Mutating a minibinder against a Bifidobacterium racemase

The target is an Asp/Glu/hydantoin racemase from Bifidobacterium, possibly just one domain of the full protein. The binding site is a mostly helical surface, where a small hydrophobic patch lies beside several positively charged side chains.

Target sequence: MKRIGMLTPSSNTILEPETFAMLSALPDVSVHFGRFSVTEITLSDKGVGQFDIEPMLTAARLLAEAKVDCIIWNGTSAGWLGEDSDAQLCASISQETGIPCSSVVLGQRELFRRLGVHAINLVDPYTEDVNVAIQRTFGAMGTTVAGWSSFNEHVNWNFSQFTRSQIKAKVQELMQQHPDADGIYAFCTNMKAADLAIWAEGRYGIPFIDSTALAVWEALRVIEYPNADRLAQQWGTMFNA

Starting minibinder: MEKLTVNEIAKAVAKAAKDDDSFYDLMPIYGQQNGLTPDQFAELMKLLPPVWDRVLERRAAGIDPASDSALIDELLS

Modelled complex:
Amino acid sequence: MKRIGMLTPSSNTILEPETFAMLSALPDVSVHFGRFSVTEITLSDKGVGQFDIEPMLTAARLLAEAKVDCIIWNGTSAGWLGEDSDAQLCASISQETGIPCSSVVLGQRELFRRLGVHAINLVDPYTEDVNVAIQRTFGAMGTTVAGWSSFNEHVNWNFSQFTRSQIKAKVQELMQQHPDADGIYAFCTNMKAADLAIWAEGRYGIPFIDSTALAVWEALRVIEYPNADRLAQQWGTMFNA
Amino acid sequence: MEKLTVNEIAKAVAKAAKDDDSFYDLMPIYGQQNGLTPDQFAELMKLLPPVWDRVLERRAAGIDPASDSALIDELLS
Repeated sequence: MKRIGMLTPSSNTILEPETFAMLSALPDVSVHFGRFSVTEITLSDKGVGQFDIEPMLTAARLLAEAKVDCIIWNGTSAGWLGEDSDAQLCASISQETGIPCSSVVLGQRELFRRLGVHAINLVDPYTEDVNVAIQRTFGAMGTTVAGWSSFNEHVNWNFSQFTRSQIKAKVQELMQQHPDADGIYAFCTNMKAADLAIWAEGRYGIPFIDSTALAVWEALRVIEYPNADRLAQQWGTMFNA
Repeated sequence: MEKLTVNEIAKAVAKAAKDDDSFYDLMPIYGQQNGLTPDQFAELMKLLPPVWDRVLERRAAGIDPASDSALIDELLS
């Protein structure tokens, strides 16, 4: 039995049900969630106790009691704070627990390399200023943002309220405007988009990457799980990488 | 009994689907139920969406959905 630990913002309502749905295909893998308080997504987050790291470390210590084989930080904030933000956070968690730690944003570099994805159409719930910062961060990581379409929302709990039809419409708009993108990235773990992968890949012929699926992909990569490709038929070709 | 071929699965999915959402939801369900390999599923993903787009085009043009089964059989024959 392999055990995945997930560190999750307290207002997130999508990660747990979606991760359980994905892992139902992998009966020898379990997941355990440590929740801690994070409720707002803004660029001003850098001024609000930007590292109340102690609640996160407390949640990580509880995950360590279950002897998880890895800990994945599920948040996407390094997309606007910079890749080094997650690197430092994960190093602190690994030092505290002795357990390998990674994140969605740290994992995307290796995933995109394996998929051959260089230019993405970005779908997310965030505001325009956050998307400008994401474009800069991803550019610094070697990924071009061809365009973005977003819901201009800043309250994390509300990200879960956008419907399948609303998210599909964003993808359709982006692919019409930027048809040369070689990947579609749904960049938020509290936006329910993972179940769009087969639709998007079938319609557009390019990888569809969801952040919740990426958290699972990165966890499986860190623990060196051999059968992650069993997820691809339902959750996207990213699991073939 | 032998498992269904990719082509037989494609026909079954296209005929069972009621709308765009159910079409893309049924594809992985049928693939899993029939034990498709990754290569076979990739073949299914290549075959089915063009067929489904033809069904949607006909419906948008006002053609009776009762005729969809015959179209599907012809395109996947």

All structures and outcomes here come from computer predictions of the complex, and none has been measured.

The binder has 77 residues, so any higher residue number belongs to the target. At the start, Y24 and P28 in the binder's second helix and M45 in its third gather around the target's I198, with Y24 also reaching W199. The binder's P49 rests on G202, while D20, D21 and D25 form salt bridges among the target's R164, K168 and R203. Each candidate is made from the best design so far, called the parent.

For G31A+S69D, the predicted outcome is a gain of affinity. Position 31, in the second helix, only grazes the target's Q233 before and after, and position 69, in the fourth, has no lasting contact. Alanine generally stabilizes a helix better than glycine, which may help, but the two mutations cannot be judged separately. This candidate becomes the parent.

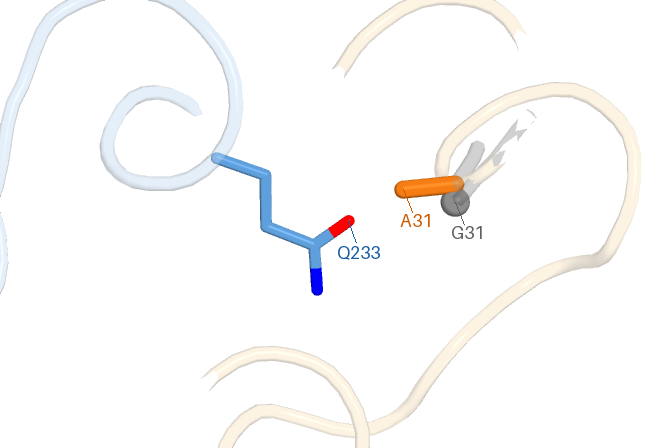
G31A beside the target's Q233, with the old side chain in gray, the new one in orange and the target residue in blue. The close-ups each come from a single predicted structure, whose polar contacts are dashed; the text follows the consensus of the predictions, so the two can differ.

If I had to sum up the prediction for D53N in a word, it'd be neutral. Aspartate at this third-helix position brushes the target's R203, while asparagine makes no consistent contact. So faint a touch seems to be worth little, and the parent stays.

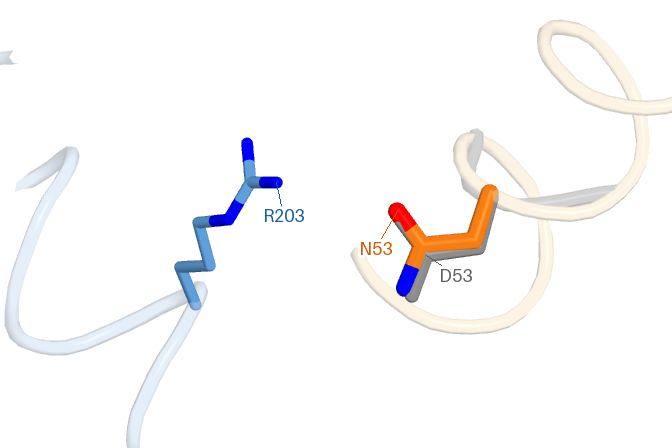
D53N, shown with the target's R203.

Grafting Y24V onto the parent greatly loosens its predicted grip on the target. Tyrosine lies across the target's I198, W199 and G202, and with valine the binder can no longer be placed reliably. Valine is probably too short to cover that patch, and its branched shape is less comfortable in a helix. Y24 stays.

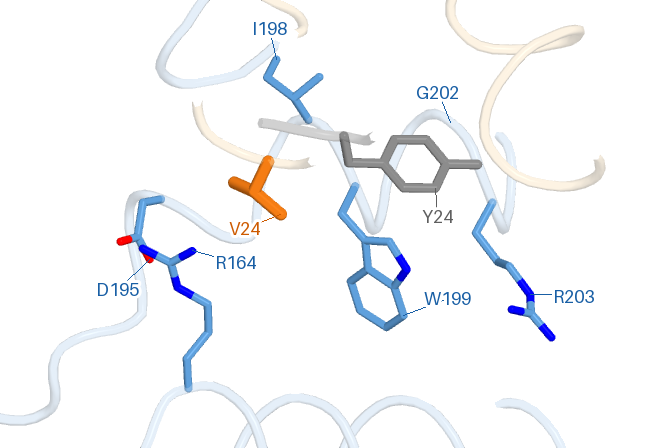
Y24V among the target's R164, D195, I198, W199, G202 and R203.

On the matter of E2R, predicted binding is essentially unaffected. This loop position near the binder's N-terminus does not engage the target with either charge, which likely explains the indifference. The mutation is not kept.

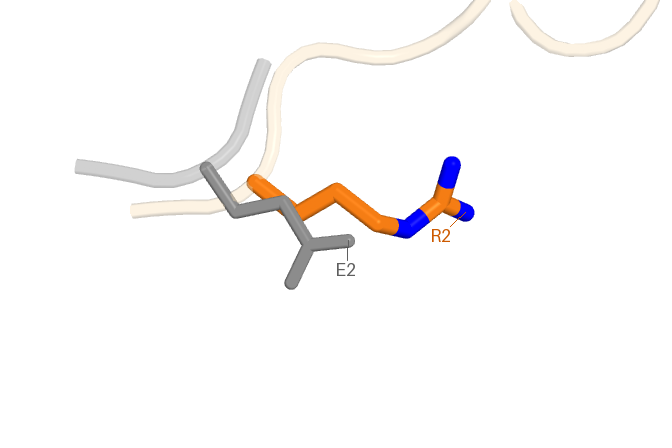
E2R, with no target residue near enough to draw.

For F23A, the computed result is higher affinity. Neither phenylalanine nor alanine at this second-helix position holds on to the target, so the contacts do not explain the gain. Removing the ring might change how the helix settles next to Y24. F23A joins the parent.

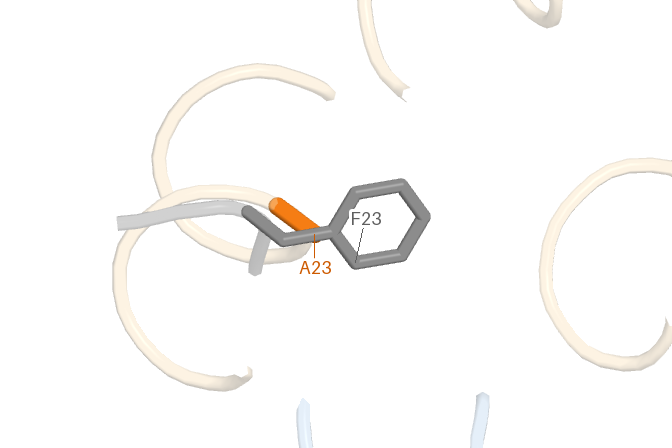
F23A, with no target residue within drawing range.

In a word, D53N on this updated parent is predicted to be neutral. This time aspartate has no regular partner and asparagine just reaches the target's R203. The position appears to hover at the edge of the interface, and the parent is unchanged.

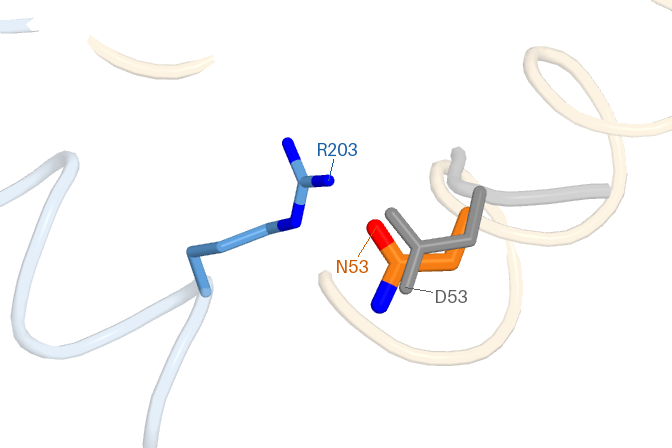
D53N alongside the target's R203.

Putting M45A into the parent sharply weakens its modelled hold. Methionine extends from the third helix to lie against the target's I198 and E201, whereas the alanine candidate has no convincing bound arrangement. A methyl group presumably leaves a gap where the long, flexible side chain fitted. M45 is retained.

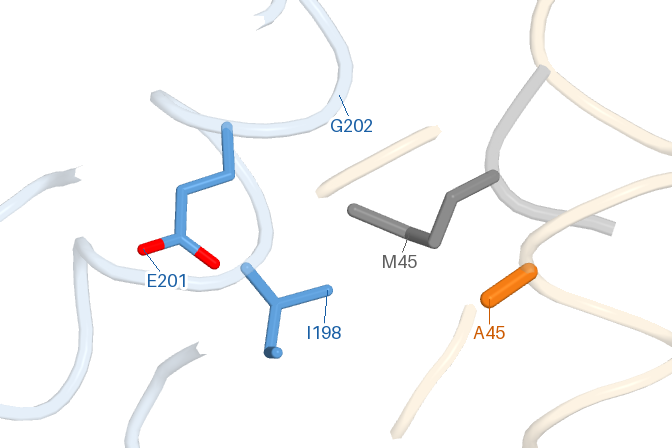
M45A with the target's I198, E201 and G202.

As for Y24F+D25I, predicted binding suffers. Phenylalanine keeps the tyrosine's contacts with I198, W199 and G202 on the target, but isoleucine gives up the salt bridge from D25 to R164. A new bridge between the binder's D53 and R203 does not make up the difference. The lost charge pair is a plausible cause, though the missing tyrosine hydroxyl could also matter. Both mutations are dropped.

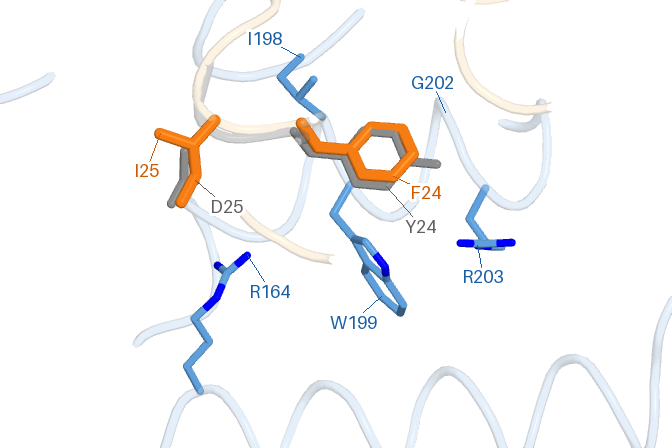
Y24F+D25I with the target's R164, I198, W199, G202 and R203.

For D20W, the predicted outcome is a large loss of affinity. In the parent, this loop aspartate pairs with the target's R203, and with tryptophan the binder's placement becomes uncertain. The bulky ring may be hard to fit here, and its effect cannot be separated from that of losing the charge. The parent keeps D20.

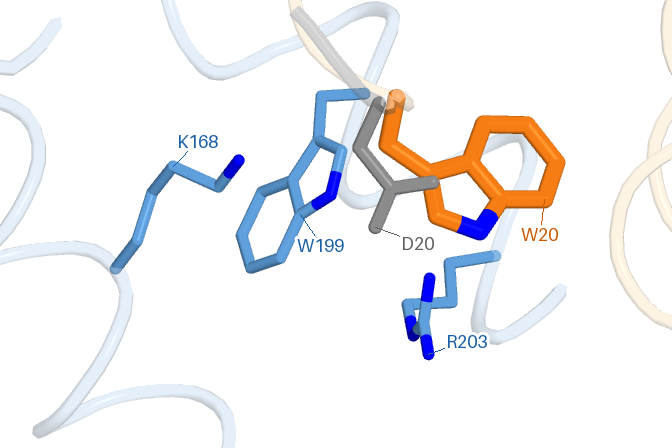
D20W laid onto the parent's pose, with the target's K168, W199 and R203.

My one-word summary of the prediction for M27L is better. Methionine at this second-helix position has no persistent contact, while leucine settles against the target's I198, a natural match between two aliphatic side chains. Nearby, D21 gains a hydrogen bond and packing with W199, and Y24 meets R203. The salt bridge from D20 to R203 and a backbone hydrogen bond from L36 to Q233 disappear, so neither seems indispensable. M27L is carried forward.

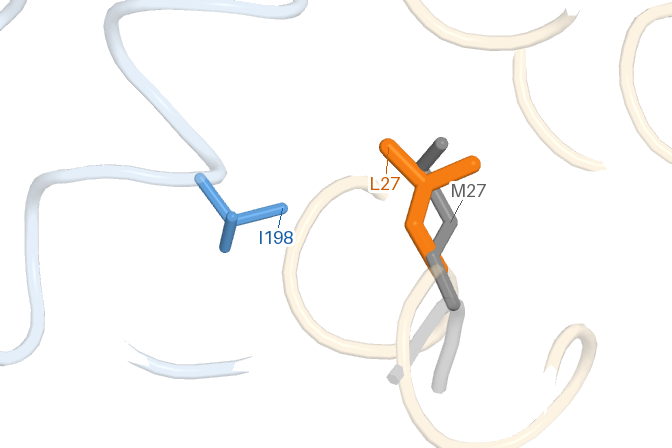
M27L next to the target's I198.

Adding P49V to the parent loosens its computed grip a great deal. The third-helix proline nestles against the target's G202, R203, Y204 and G205, but valine touches only Y204, although M45 picks up a contact with G202. Glycines leave the target's backbone exposed, and the compact proline ring probably fits that surface in a way valine cannot. P49 stays.

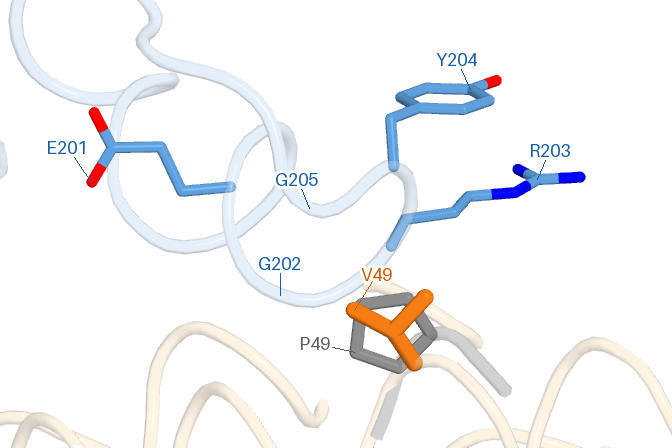
P49V with the target's E201, G202, R203, Y204 and G205.

When it comes to D21W, modelled binding suffers badly. This second-helix aspartate forms a salt bridge with the target's K168, hydrogen bonds to Q172 and W199, and also leans on W199. With tryptophan, no dependable complex emerges. A large neutral ring is unlikely to replace a small carboxylate among these hydrogen-bond donors, and the candidate is set aside.

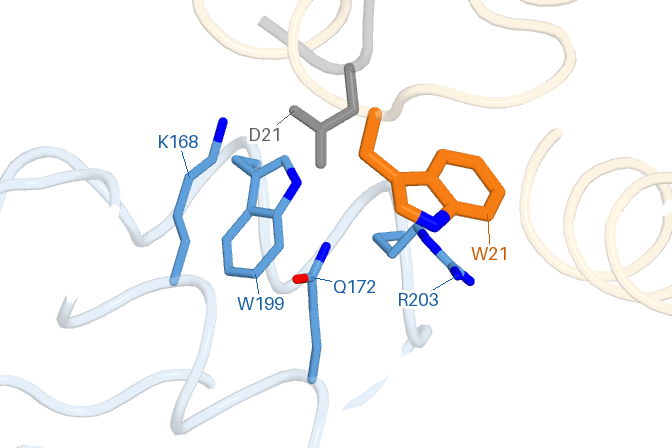
D21W laid onto the parent's pose, with the target's K168, Q172, W199 and R203.

For D25L, the prediction is a loss of affinity. The salt bridge to the target's R164 goes, and leucine finds no partner in its place. The neighbors rearrange: D20 engages K168 and W199, D21 trades W199 for R164, and Y24 leaves R203. Together with the earlier candidate containing D25I, this suggests that an acid suits the position better than a hydrophobic side chain. D25 remains.

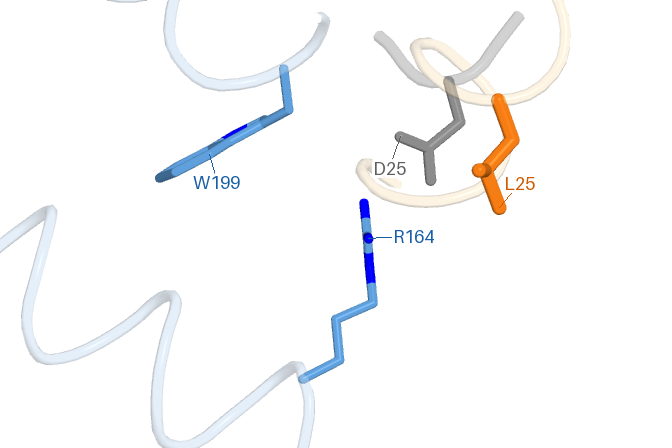
D25L with the target's R164 and W199.

Summed up in a word, S22D is predicted to be worse. Serine in the second helix only skims the target's K168, and aspartate forms no salt bridge there. D21 loses W199 and Y24 loses R203, while contacts appear from D20 to W199, Y24 to I198 and L36 to Q233. A third consecutive aspartate may repel its neighbors and shift this stretch of the binder. The parent keeps S22.

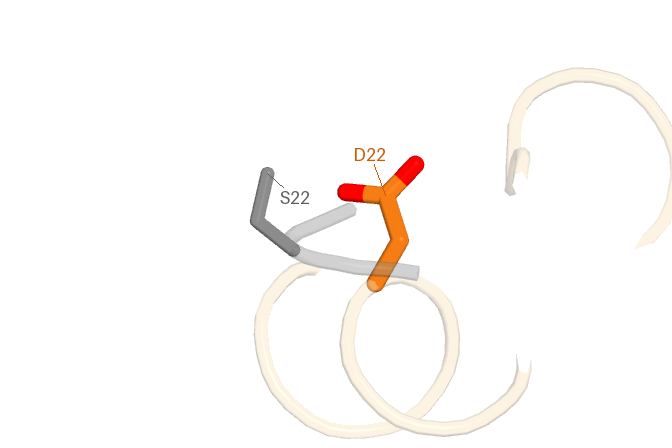
S22D with the parent laid onto the candidate's pose and no target residue close enough to draw.

Introducing W52D greatly weakens the parent's predicted hold. The third-helix tryptophan rests against the target's R203, and aspartate fails to engage that arginine despite its opposite charge. P49 also loses Y204 and G205, and D21 loses its bridge to K168, with new hydrogen bonds from D21 and S22 apparently poor compensation. Bulk here may support the surrounding interface. The mutation is discarded.

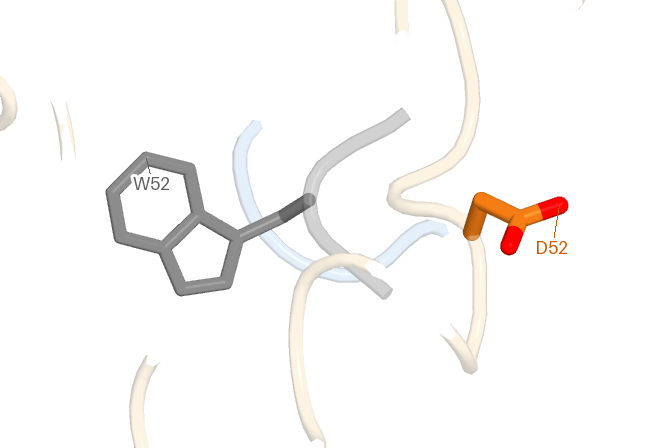
W52D with the parent laid onto the candidate's pose and no target residue in drawing range.

On the matter of D53N, now in a parent carrying L27, predicted binding improves. Neither side chain has a stable contact with the target, so there is no direct explanation, but the target's R203 gains hydrogen bonds from the binder's Y24 and the backbone of A17. Since the same mutation was neutral twice, the benefit may depend on its surroundings or partly reflect variation between predictions. D53N enters the parent.

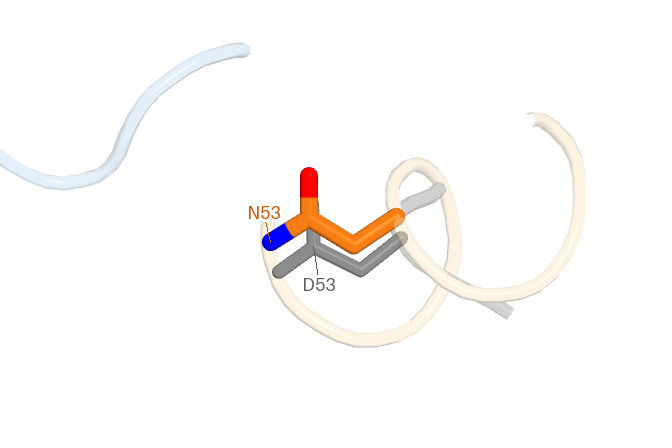
D53N, with no target residue near enough to show.

For L27I+D39E+W52M+L56Y, the expected outcome is a gain of affinity. Isoleucine at 27 keeps the contact with the target's I198, and position 39 in the third helix stays out of the interface. Further along that helix, methionine at 52 only brushes R203, but tyrosine at 56 lies against it, where leucine had no regular contact. N53 gains a hydrogen bond to R203 and M45 reaches G202, while A17 lets go of R203 and D21 loses its links to Q172 and R203. The new tyrosine may take over from the tryptophan, though no single mutation can be credited. All four are kept.

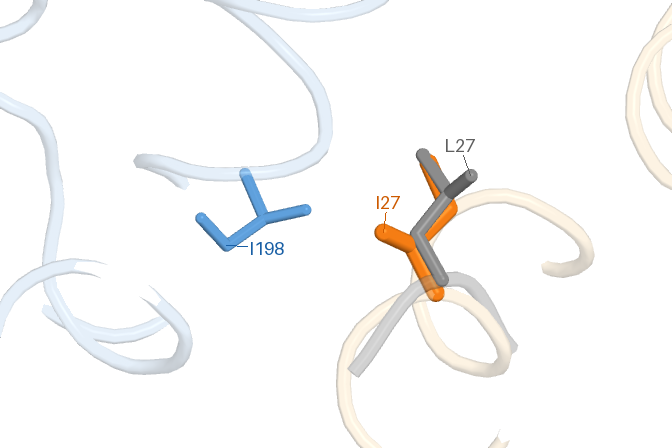
L27I beside the target's I198.

That candidate is the best overall. It carries F23A+M27I+G31A+D39E+W52M+D53N+L56Y+S69D relative to the start, is predicted to bind far better, and has a confidently modelled interface.

Final sequence: MEKLTVNEIAKAVAKAAKDDDSAYDLIPIYAQQNGLTPEQFAELMKLLPPVMNRVYERRAAGIDPASDDALIDELLS

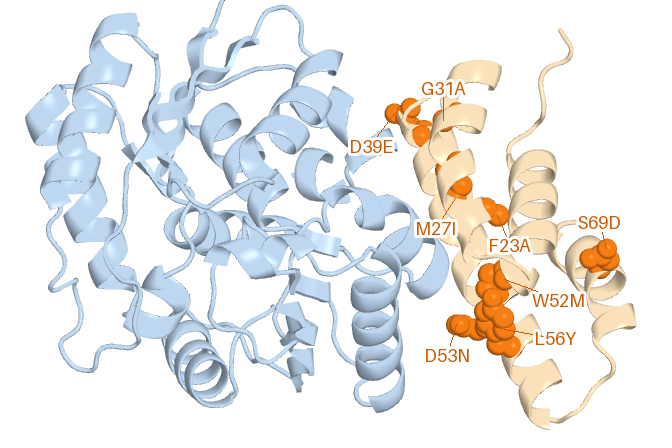
The whole final complex, with the target in pale blue, the binder in pale orange and the side chains that differ from the start as orange spheres.

The predictions favor a binder that closely covers the target from I198 to G205. That means an aromatic ring at binder position 24 against W199, G202 and R203, a long hydrophobic side chain at 45 against I198 and E201, and proline at 49 along G202 to G205. Leucine or isoleucine at 27 adds to the cover on I198. P28 and F41 extend the interface toward Q234 and Q233, though neither was varied.

Around this center, they favor aspartates at 21 and 25, facing the target's K168 and R164. The target's R203 appears to suit an aromatic neighbor, supplied by W52 or, in the final design, by Y56 with a hydrogen bond from N53. The changes to avoid, by these predictions, are shrinking 24 or 45, swapping P49 for valine, putting tryptophan at 20 or 21, and making 25 hydrophobic. Extra acids at 22 and 52 also fare poorly, so even on this positively charged site, negative charge is best placed where it can reach a partner.